Mutating a minibinder against a Knr4/Smi1-like domain-containing protein

Target sequence: MSLQIPAELNAYLNKPDEMGRAEELITQADLDEFERSQDVKLPSDYKEYCLKYGSRTLQNKQIFCFTTKISFPDRKKKKANIGSISGPPYILEAHDRYINPTYGNSGPRLPEKLYPFTFDSGYGHCLLDLNKDTLGRILYIVIKAKTFGEPGYGWDQVGFVADSFSDFVANLKPDYL

Starting binder sequence: SKIIDMYEGIQEIIEKELIKVAKEAGIEYENSDETDEKLKDNPLYRFLKRLMKLVGYLKIKAFYAQR

Modelled complex:
């Protein structure tokens, strides 16, 4: 699958952020180590993005850069505020923070093999689905300080964003509110 | 990690304020284009939305810096 980067995002990805912050490079070795340590396969389009762009902020302090739509099974559509797109090792660090939380006395706060790869400017995450049957599906969750599956914090709280990382990227829109 | 928790706590406070502002307008708050369109002229709503974005930016920078 070929990445189709919207013009506004492409212009942003080819410039440093306004704060002059350096991009974090991602190597093939970084991707291979993540796949080995997590016993998963990464989608090829996500790997292509990571190798080319690294882990990046998509927001400055005064302008929300990008959004995407979220569909929930029985709700009106919401939007996610996309402030960053991350690759390894950051998606592992984010995942581990929620699988092995050190605050709030809970068990795992995410289902297996769902890796937070965005930090939105609310406090939700888009999730890269690395389960074999649904590989590359993009989901969304607002993390709560309780075990995933408890009342009020189960699959009905997980939104759908896209069928693939490529579709996720293609659907990003700037948000200047 | 503690600094990320702090920023997330601040964002929870801001969200509670967004809920209050929306409730005063008879709206159940959601982060959605519909809610934004209904409240875009409310100065407090605009301020809280931008503050949420600023705290989110700081959280993102702190997360990358912890590596």
């Amino acid at each position: 699958m070929s990445l189709q980067i919207p013009a506004e995002l492409n212009a942003y990805l080819n410039k440093p952020d306004e704060m002059g912050r350096a991009e974090e490079l991602i190597t093939q070795a970084d991707l291979d180590e993540f796949e080995r340590s997590q016993d998963v396969k990464l989608p090829s389009d996500y790997k292509e993005y990571c190798l080319k762009y690294g882990s990046r902020t998509l927001q400055n302090k005064q302008i929300f850069c990008f959004t995407t739509k979220i569909s929930f099974p029985d709700r009106k559509k919401k939007k996610a505020n996309i402030g960053s797109i991350s690759g390894p090792p950051y998606i592992l660090e984010a995942h581990d923070r929620y699988i092995n939380p050190t605050y709030g006395n809970s068990g795992p706060r995410l289902p297996e093999k769902l890796y937070p790869f965005t930090f939105d400017s609310g406090y939700g995450h888009c999730l890269l689905d690395l389960n074999k049957d649904t590989l590359g599906r993009i989901l969304y969750i607002v993390i709560k300080a309780k075990t995933f599956g408890e009342p009020g914090y189960g699959w009905d709280q997980v939104g759908f964003v896209a069928d693939s990382f490529s579709d996720f990227v293609a659907n990003l829109k700037p948000d200047y509110l | 990690s503690k600094i990320i928790d702090m920023y997330e706590g601040i964002q929870e406070i801001i969200e509670k304020e967004l809920i209050k502002v929306a409730k005063e307008a008879g709206i159940e708050y959601e982060n959605s284009d519909e809610t934004d369109e209904k409240l875009k002229d409310n100065p407090l709503y605009r301020f809280l939305k931008r503050l949420m974005k600023l705290v989110g930016y700081l959280k993102i920078k702190a997360f990358y810096a912890q590596r």

All structures here, and all effects of mutations on binding, are computed rather than measured.

1. N31→Y changes a binder loop residue that hydrogen-bonds to target N81 and the backbone of K79. The mutant is predicted to bind far more weakly than the parent sequence, meaning the best design so far. Tyrosine keeps the N81 bond but loses those to K79, suggesting that its ring displaces the loop.

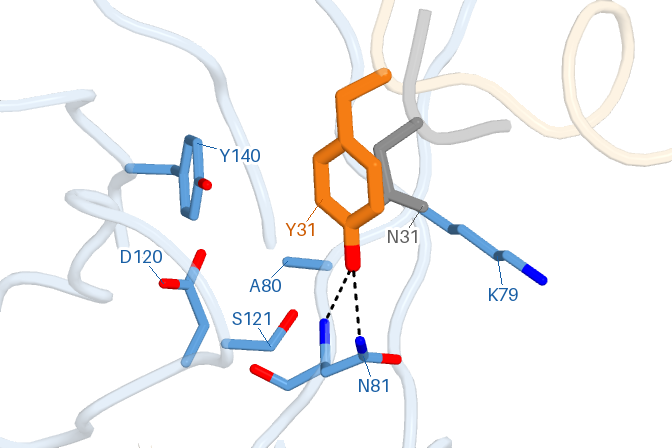
N31→Y near target K79, A80 and N81, with the old side chain gray, the new one orange and target residues blue. Here and below, any dashes link polar atoms that lie close in one sampled model; the text counts only contacts that most of the models share.

2. S1→G, D33→A and K53→Q come together. S1 grazes target R97, D33 forms salt bridges with target K69 and K79, and K53 contacts target Q59, F64, S121 and L177. The model says the mutations likely diminish binding greatly. No reliable pose emerges, so lost charge pairing is only a possible cause.

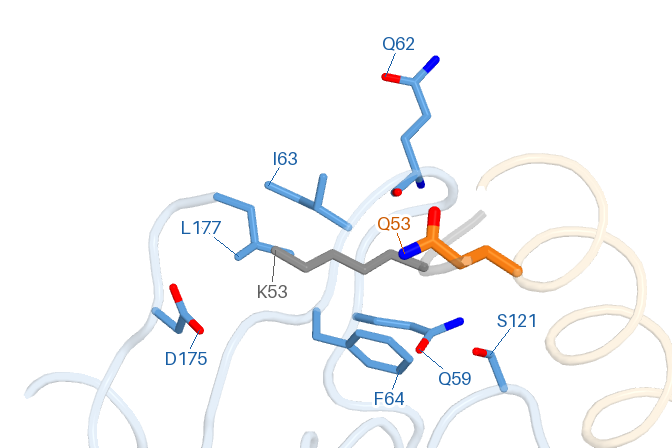
K53→Q near target Q59, F64, S121 and L177.

3. D5→K, D33→E and K53→R alter two of those positions and D5, which pairs with target R97. Binding is predicted to weaken sharply. The salt bridges at positions 5 and 33 disappear, while R53 pairs with target D175 but sits near the positive K79. Poorer charge matching may explain the result.

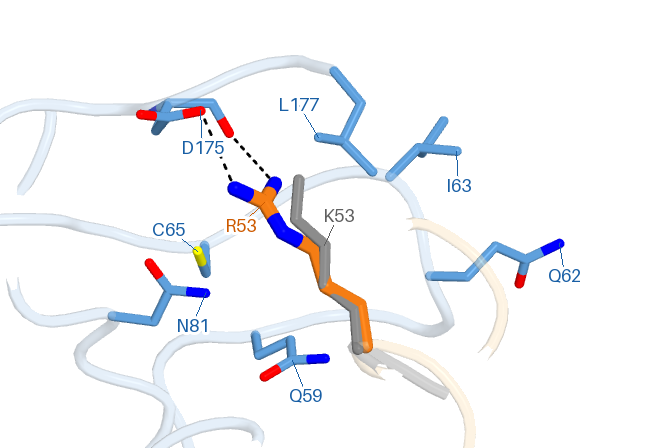
K53→R near target C65, D175 and L177.

4. E15→K, Y57→A and I60→V change residues touching, respectively, target Y123, Q59 and a patch including G83 and F119. Set against the parent sequence, this is a much weaker predicted binder. K15 loses the hydrogen bond to Y123 and V60 no longer reaches G83, although A57 still contacts Q59. Either loss could contribute.

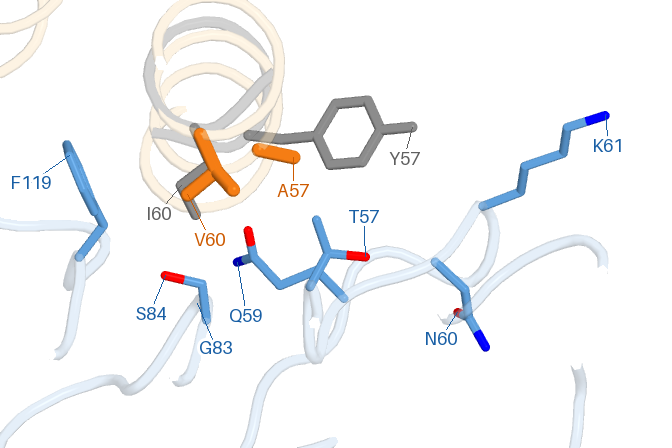
I60→V and Y57→A near target Q59, G83, S84 and F119.

5. E12→I, D36→W and M52→S replace residues resting against target Y123, L177 and G122, respectively; D36 also pairs with target K79. Predicted binding is down steeply. The binder cannot be placed reliably, though trading a salt-bridging aspartate for a bulky neutral ring is one plausible cost.

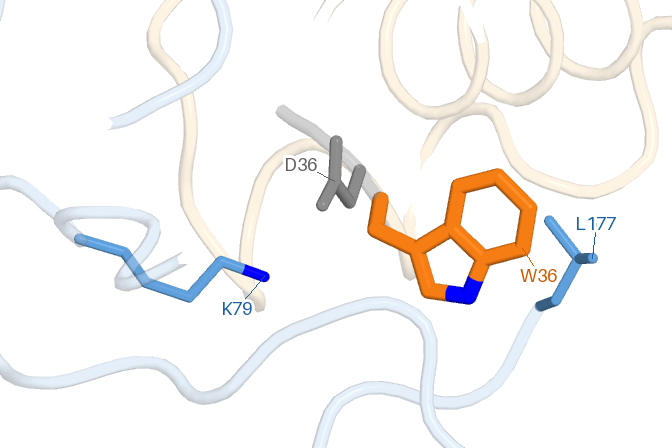
D36→W near target K79 and L177.

6. D5→E, S32→D and K53→F alter the partner of target R97, a serine skirting target K77 to K79, and the lysine bonded to target L177's backbone. The mutant is expected to bind far more weakly. F53 lies against target I63, C65 and L177 but cannot make that hydrogen bond, and E5 loses the salt bridge. The new packing apparently fails to compensate.

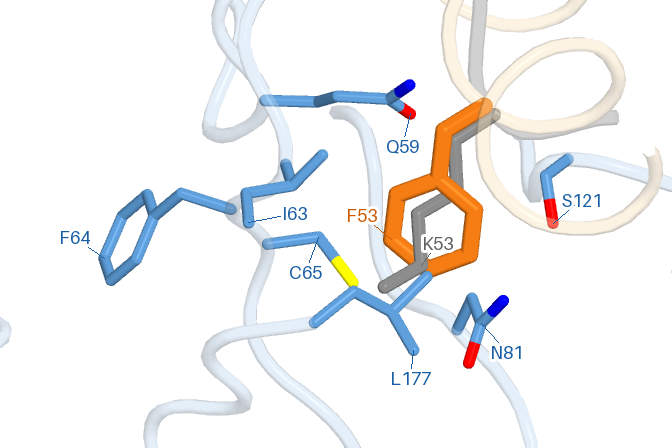
K53→F near target I63, C65 and L177.

7. E34→D shortens a residue in the binder's second helix that has no stable target contact. According to the model, it likely enhances binding, and this mutant becomes the parent sequence. D34 has no stable contact either. Binder R46 now meets target L177 and binder I4 leaves target R97, but these shifts do not clearly explain the gain.

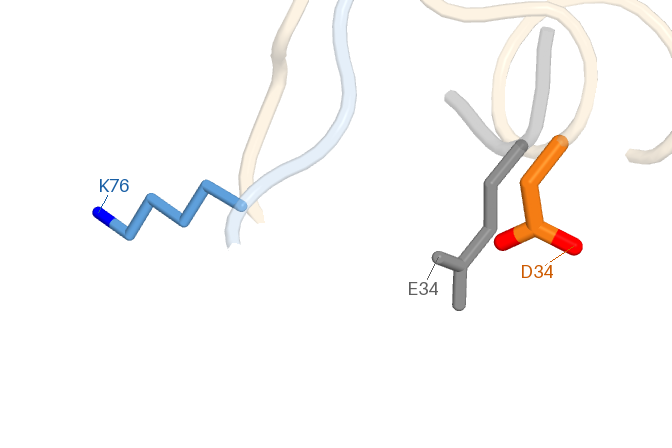
E34→D with target K76.

8. I60→W enlarges a residue of the binder's third helix nestled against target T57, G83, S84 and F119. It is predicted to weaken binding severely, and yields no dependable pose. Tryptophan is probably too large for this site.

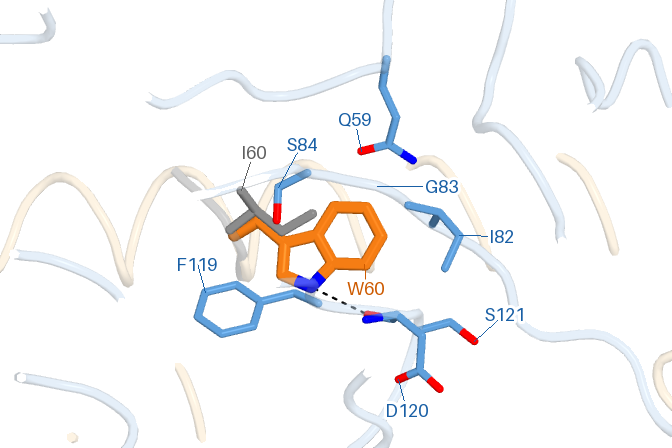
I60→W near target G83, S84 and F119.

9. Q11→Y, Y64→F and R67→I all replace polar contacts. Q11 hydrogen-bonds to the backbone of target S121, Y64 bonds to target S86 and the R56 backbone, and R67 pairs with target E24 and E93. Set against the parent sequence, the mutant is a stronger predicted binder, and all three mutations carry forward. Those bonds vanish, leaving Y11 against target S121 to Y123, F64 against target R56, T57 and Y90, and I67 against target P89, Y90 and E93. These surfaces may suit aromatic and nonpolar packing, though no single mutation can be credited.

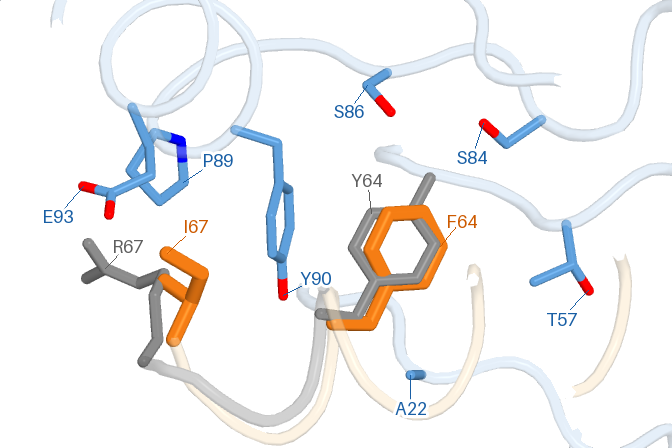
Y64→F and R67→I near target T57, S86, P89, Y90 and E93.

10. N31→P, K53→R and F64→Y change the asparagine bonded to target K79 and N81, the lysine now bonded to target D175 and L177, and the ring against target Y90. Predicted binding is far down. P31 retains only a backbone bond to K79, R53 loses the L177 bond, and Y64 regains its earlier hydrogen bonds. The losses at 31 and 53 may be responsible, but the restored hydroxyl could also carry a cost.

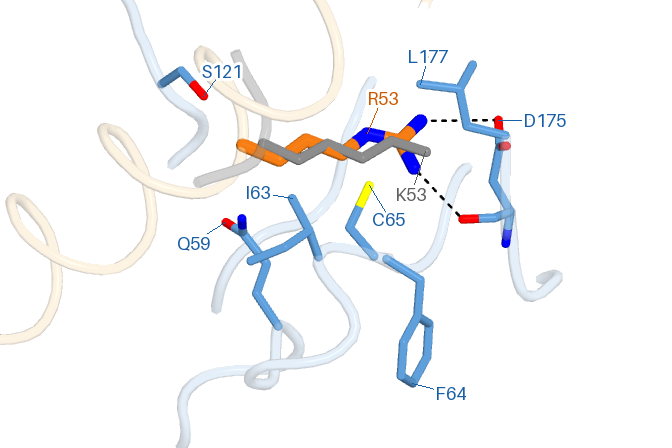
K53→R near target I63, C65, D175 and L177.

11. E12→D shortens an acid that touches and hydrogen-bonds to target Y123. The mutant is predicted to bind comparably to the parent sequence, which stays unchanged. Aspartate preserves both interactions, so either length seems adequate.

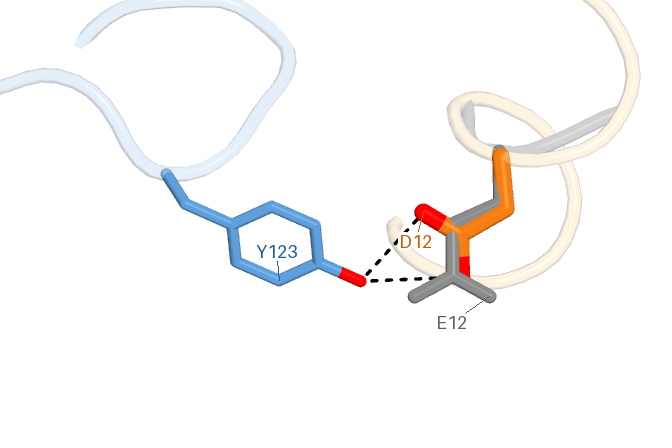
E12→D beside target Y123.

12. S32→K changes the loop serine that brushes target K77, K78 and K79. The model says it likely diminishes binding. K32 makes similarly light contact, but may be repelled by those lysines. Aspartate here appeared only alongside other mutations, so its own effect is unknown.

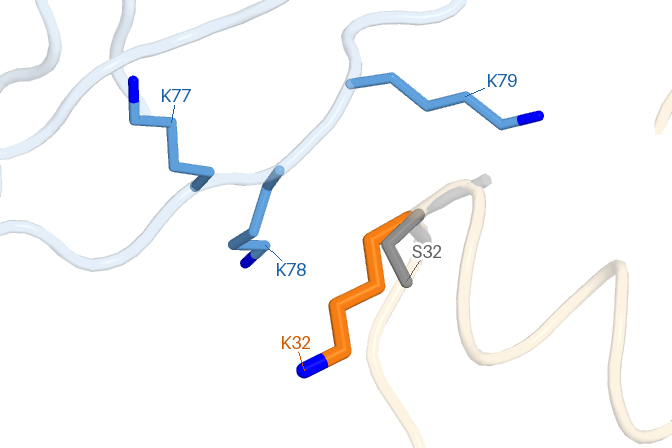
S32→K near target K77, K78 and K79.

13. F63→P replaces a ring lying against target Y90, E93 and F119. Binding is predicted to weaken greatly. Proline makes no lasting contact, and binder F64 loses target R56 and T57. Besides removing the ring, proline lacks a backbone NH and probably distorts the helix.

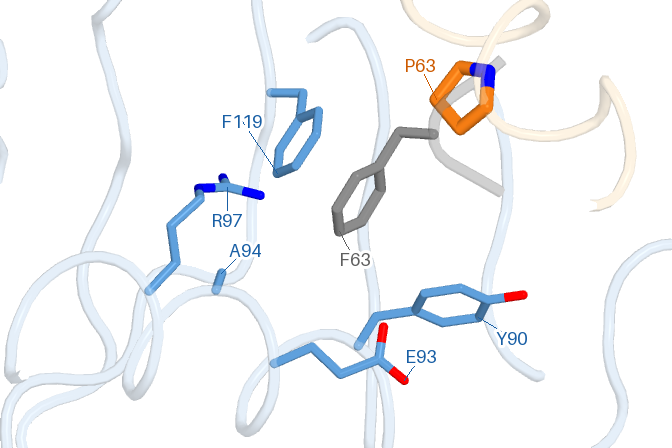
F63→P near target Y90, E93 and F119.

14. D33→K, G56→E and F63→R alter an acid paired with target K79, a glycine grazing target Q59 and S121, and the ring against target Y90 and F119. Relative to the parent sequence, this is a far weaker predicted binder, with no trustworthy pose. Repulsion at 33, crowding at 56 and lost aromatic packing at 63 are all possible causes.

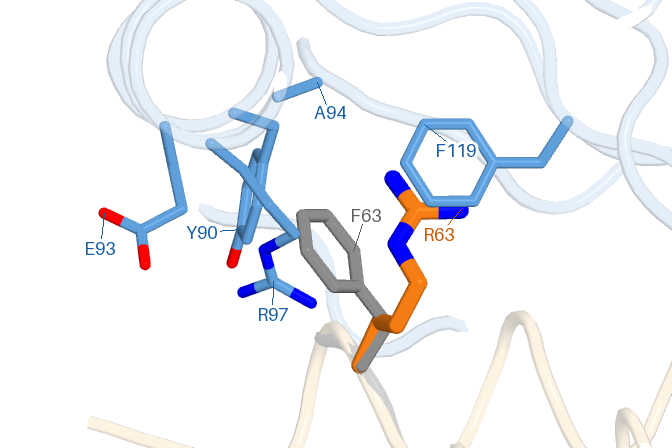
F63→R, overlaid on the parent sequence's pose, near target Y90, E93, R97 and F119.

15. Y11→R, E12→R and R50→L change two neighbors of target Y123 and an arginine touching target I63. Computed binding is down sharply. R11 keeps target S121 and G122, and L50 meets target F64, but neither new arginine holds Y123. Losing those contacts may account for the drop.

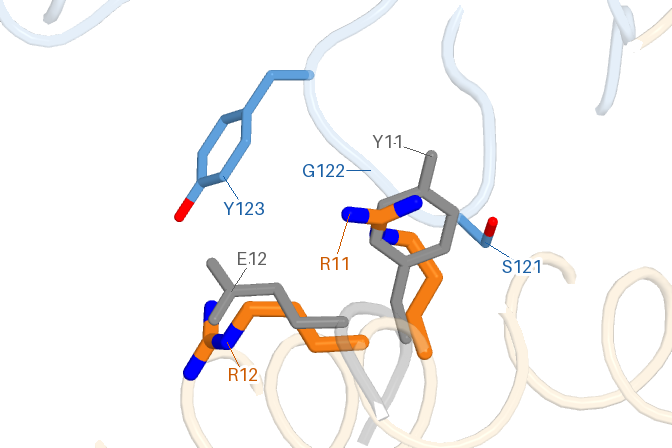
Y11→R and E12→R near target S121, G122 and Y123.

16. E8→D, R46→Y and R50→F replace residues touching target Y123, L177 and I63, respectively. The mutant is predicted to bind far more weakly than the parent sequence. Each keeps its partner, and D8 adds a salt bridge to target R97. Binder D36 and Y57 lose some packing, but the contacts do not readily explain so large a fall.

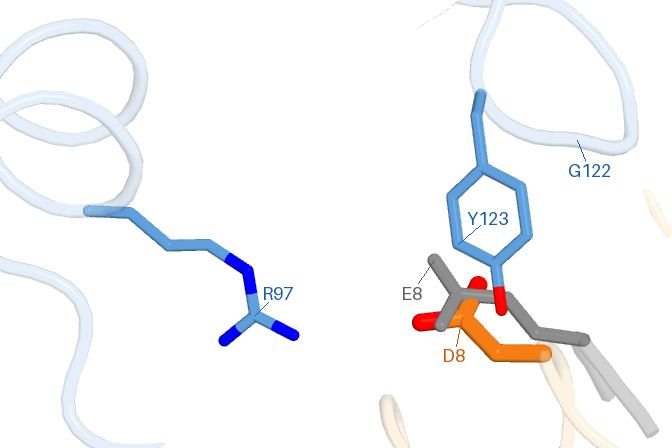
E8→D near target R97, G122 and Y123.

The best design is mutant 9, which carries Q11→Y, E34→D, Y64→F and R67→I and is predicted to bind far better than the starting binder.

Final sequence: SKIIDMYEGIYEIIEKELIKVAKEAGIEYENSDDTDEKLKDNPLYRFLKRLMKLVGYLKIKAFFAQI

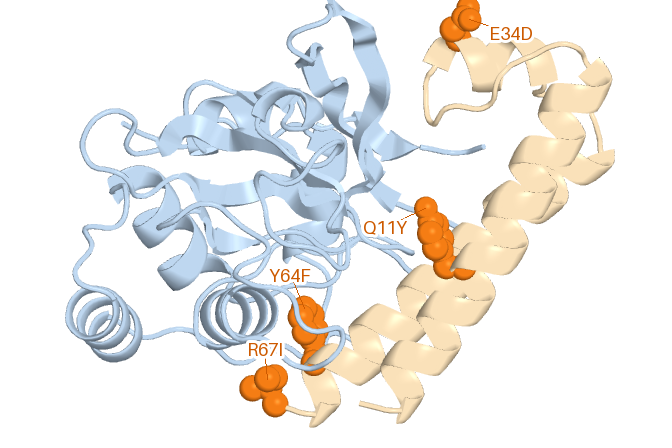
The final complex, with the target pale blue, the binder pale orange and side chains that differ from the start as orange spheres.

The predictions favor nonpolar side chains at the end of the binder: I60, F63, F64 and I67 cover the target surface around T57, P89, Y90 and F119. On the first helix, they favor tyrosine at 11 and an acid of either length at 12, facing target S121 to Y123. The evidence for Y11, F64 and I67 applies to them as a group. Aspartate is preferred to glutamate at binder position 34, for reasons the contacts leave unclear.

Around the target's lysine-rich stretch, the favored chemistry is polar. Binder N31 hydrogen-bonds to target K79 and N81, binder D33 and D36 pair with K79, and binder K53 reaches target D175 and L177. Every mutant that changes D33, D36 or K53 has much weaker predicted binding, though each carries other mutations too. The single mutations give the clearest guidance on what the predictions disfavor in the binder: tyrosine at 31, lysine at 32, tryptophan at 60 and proline at 63.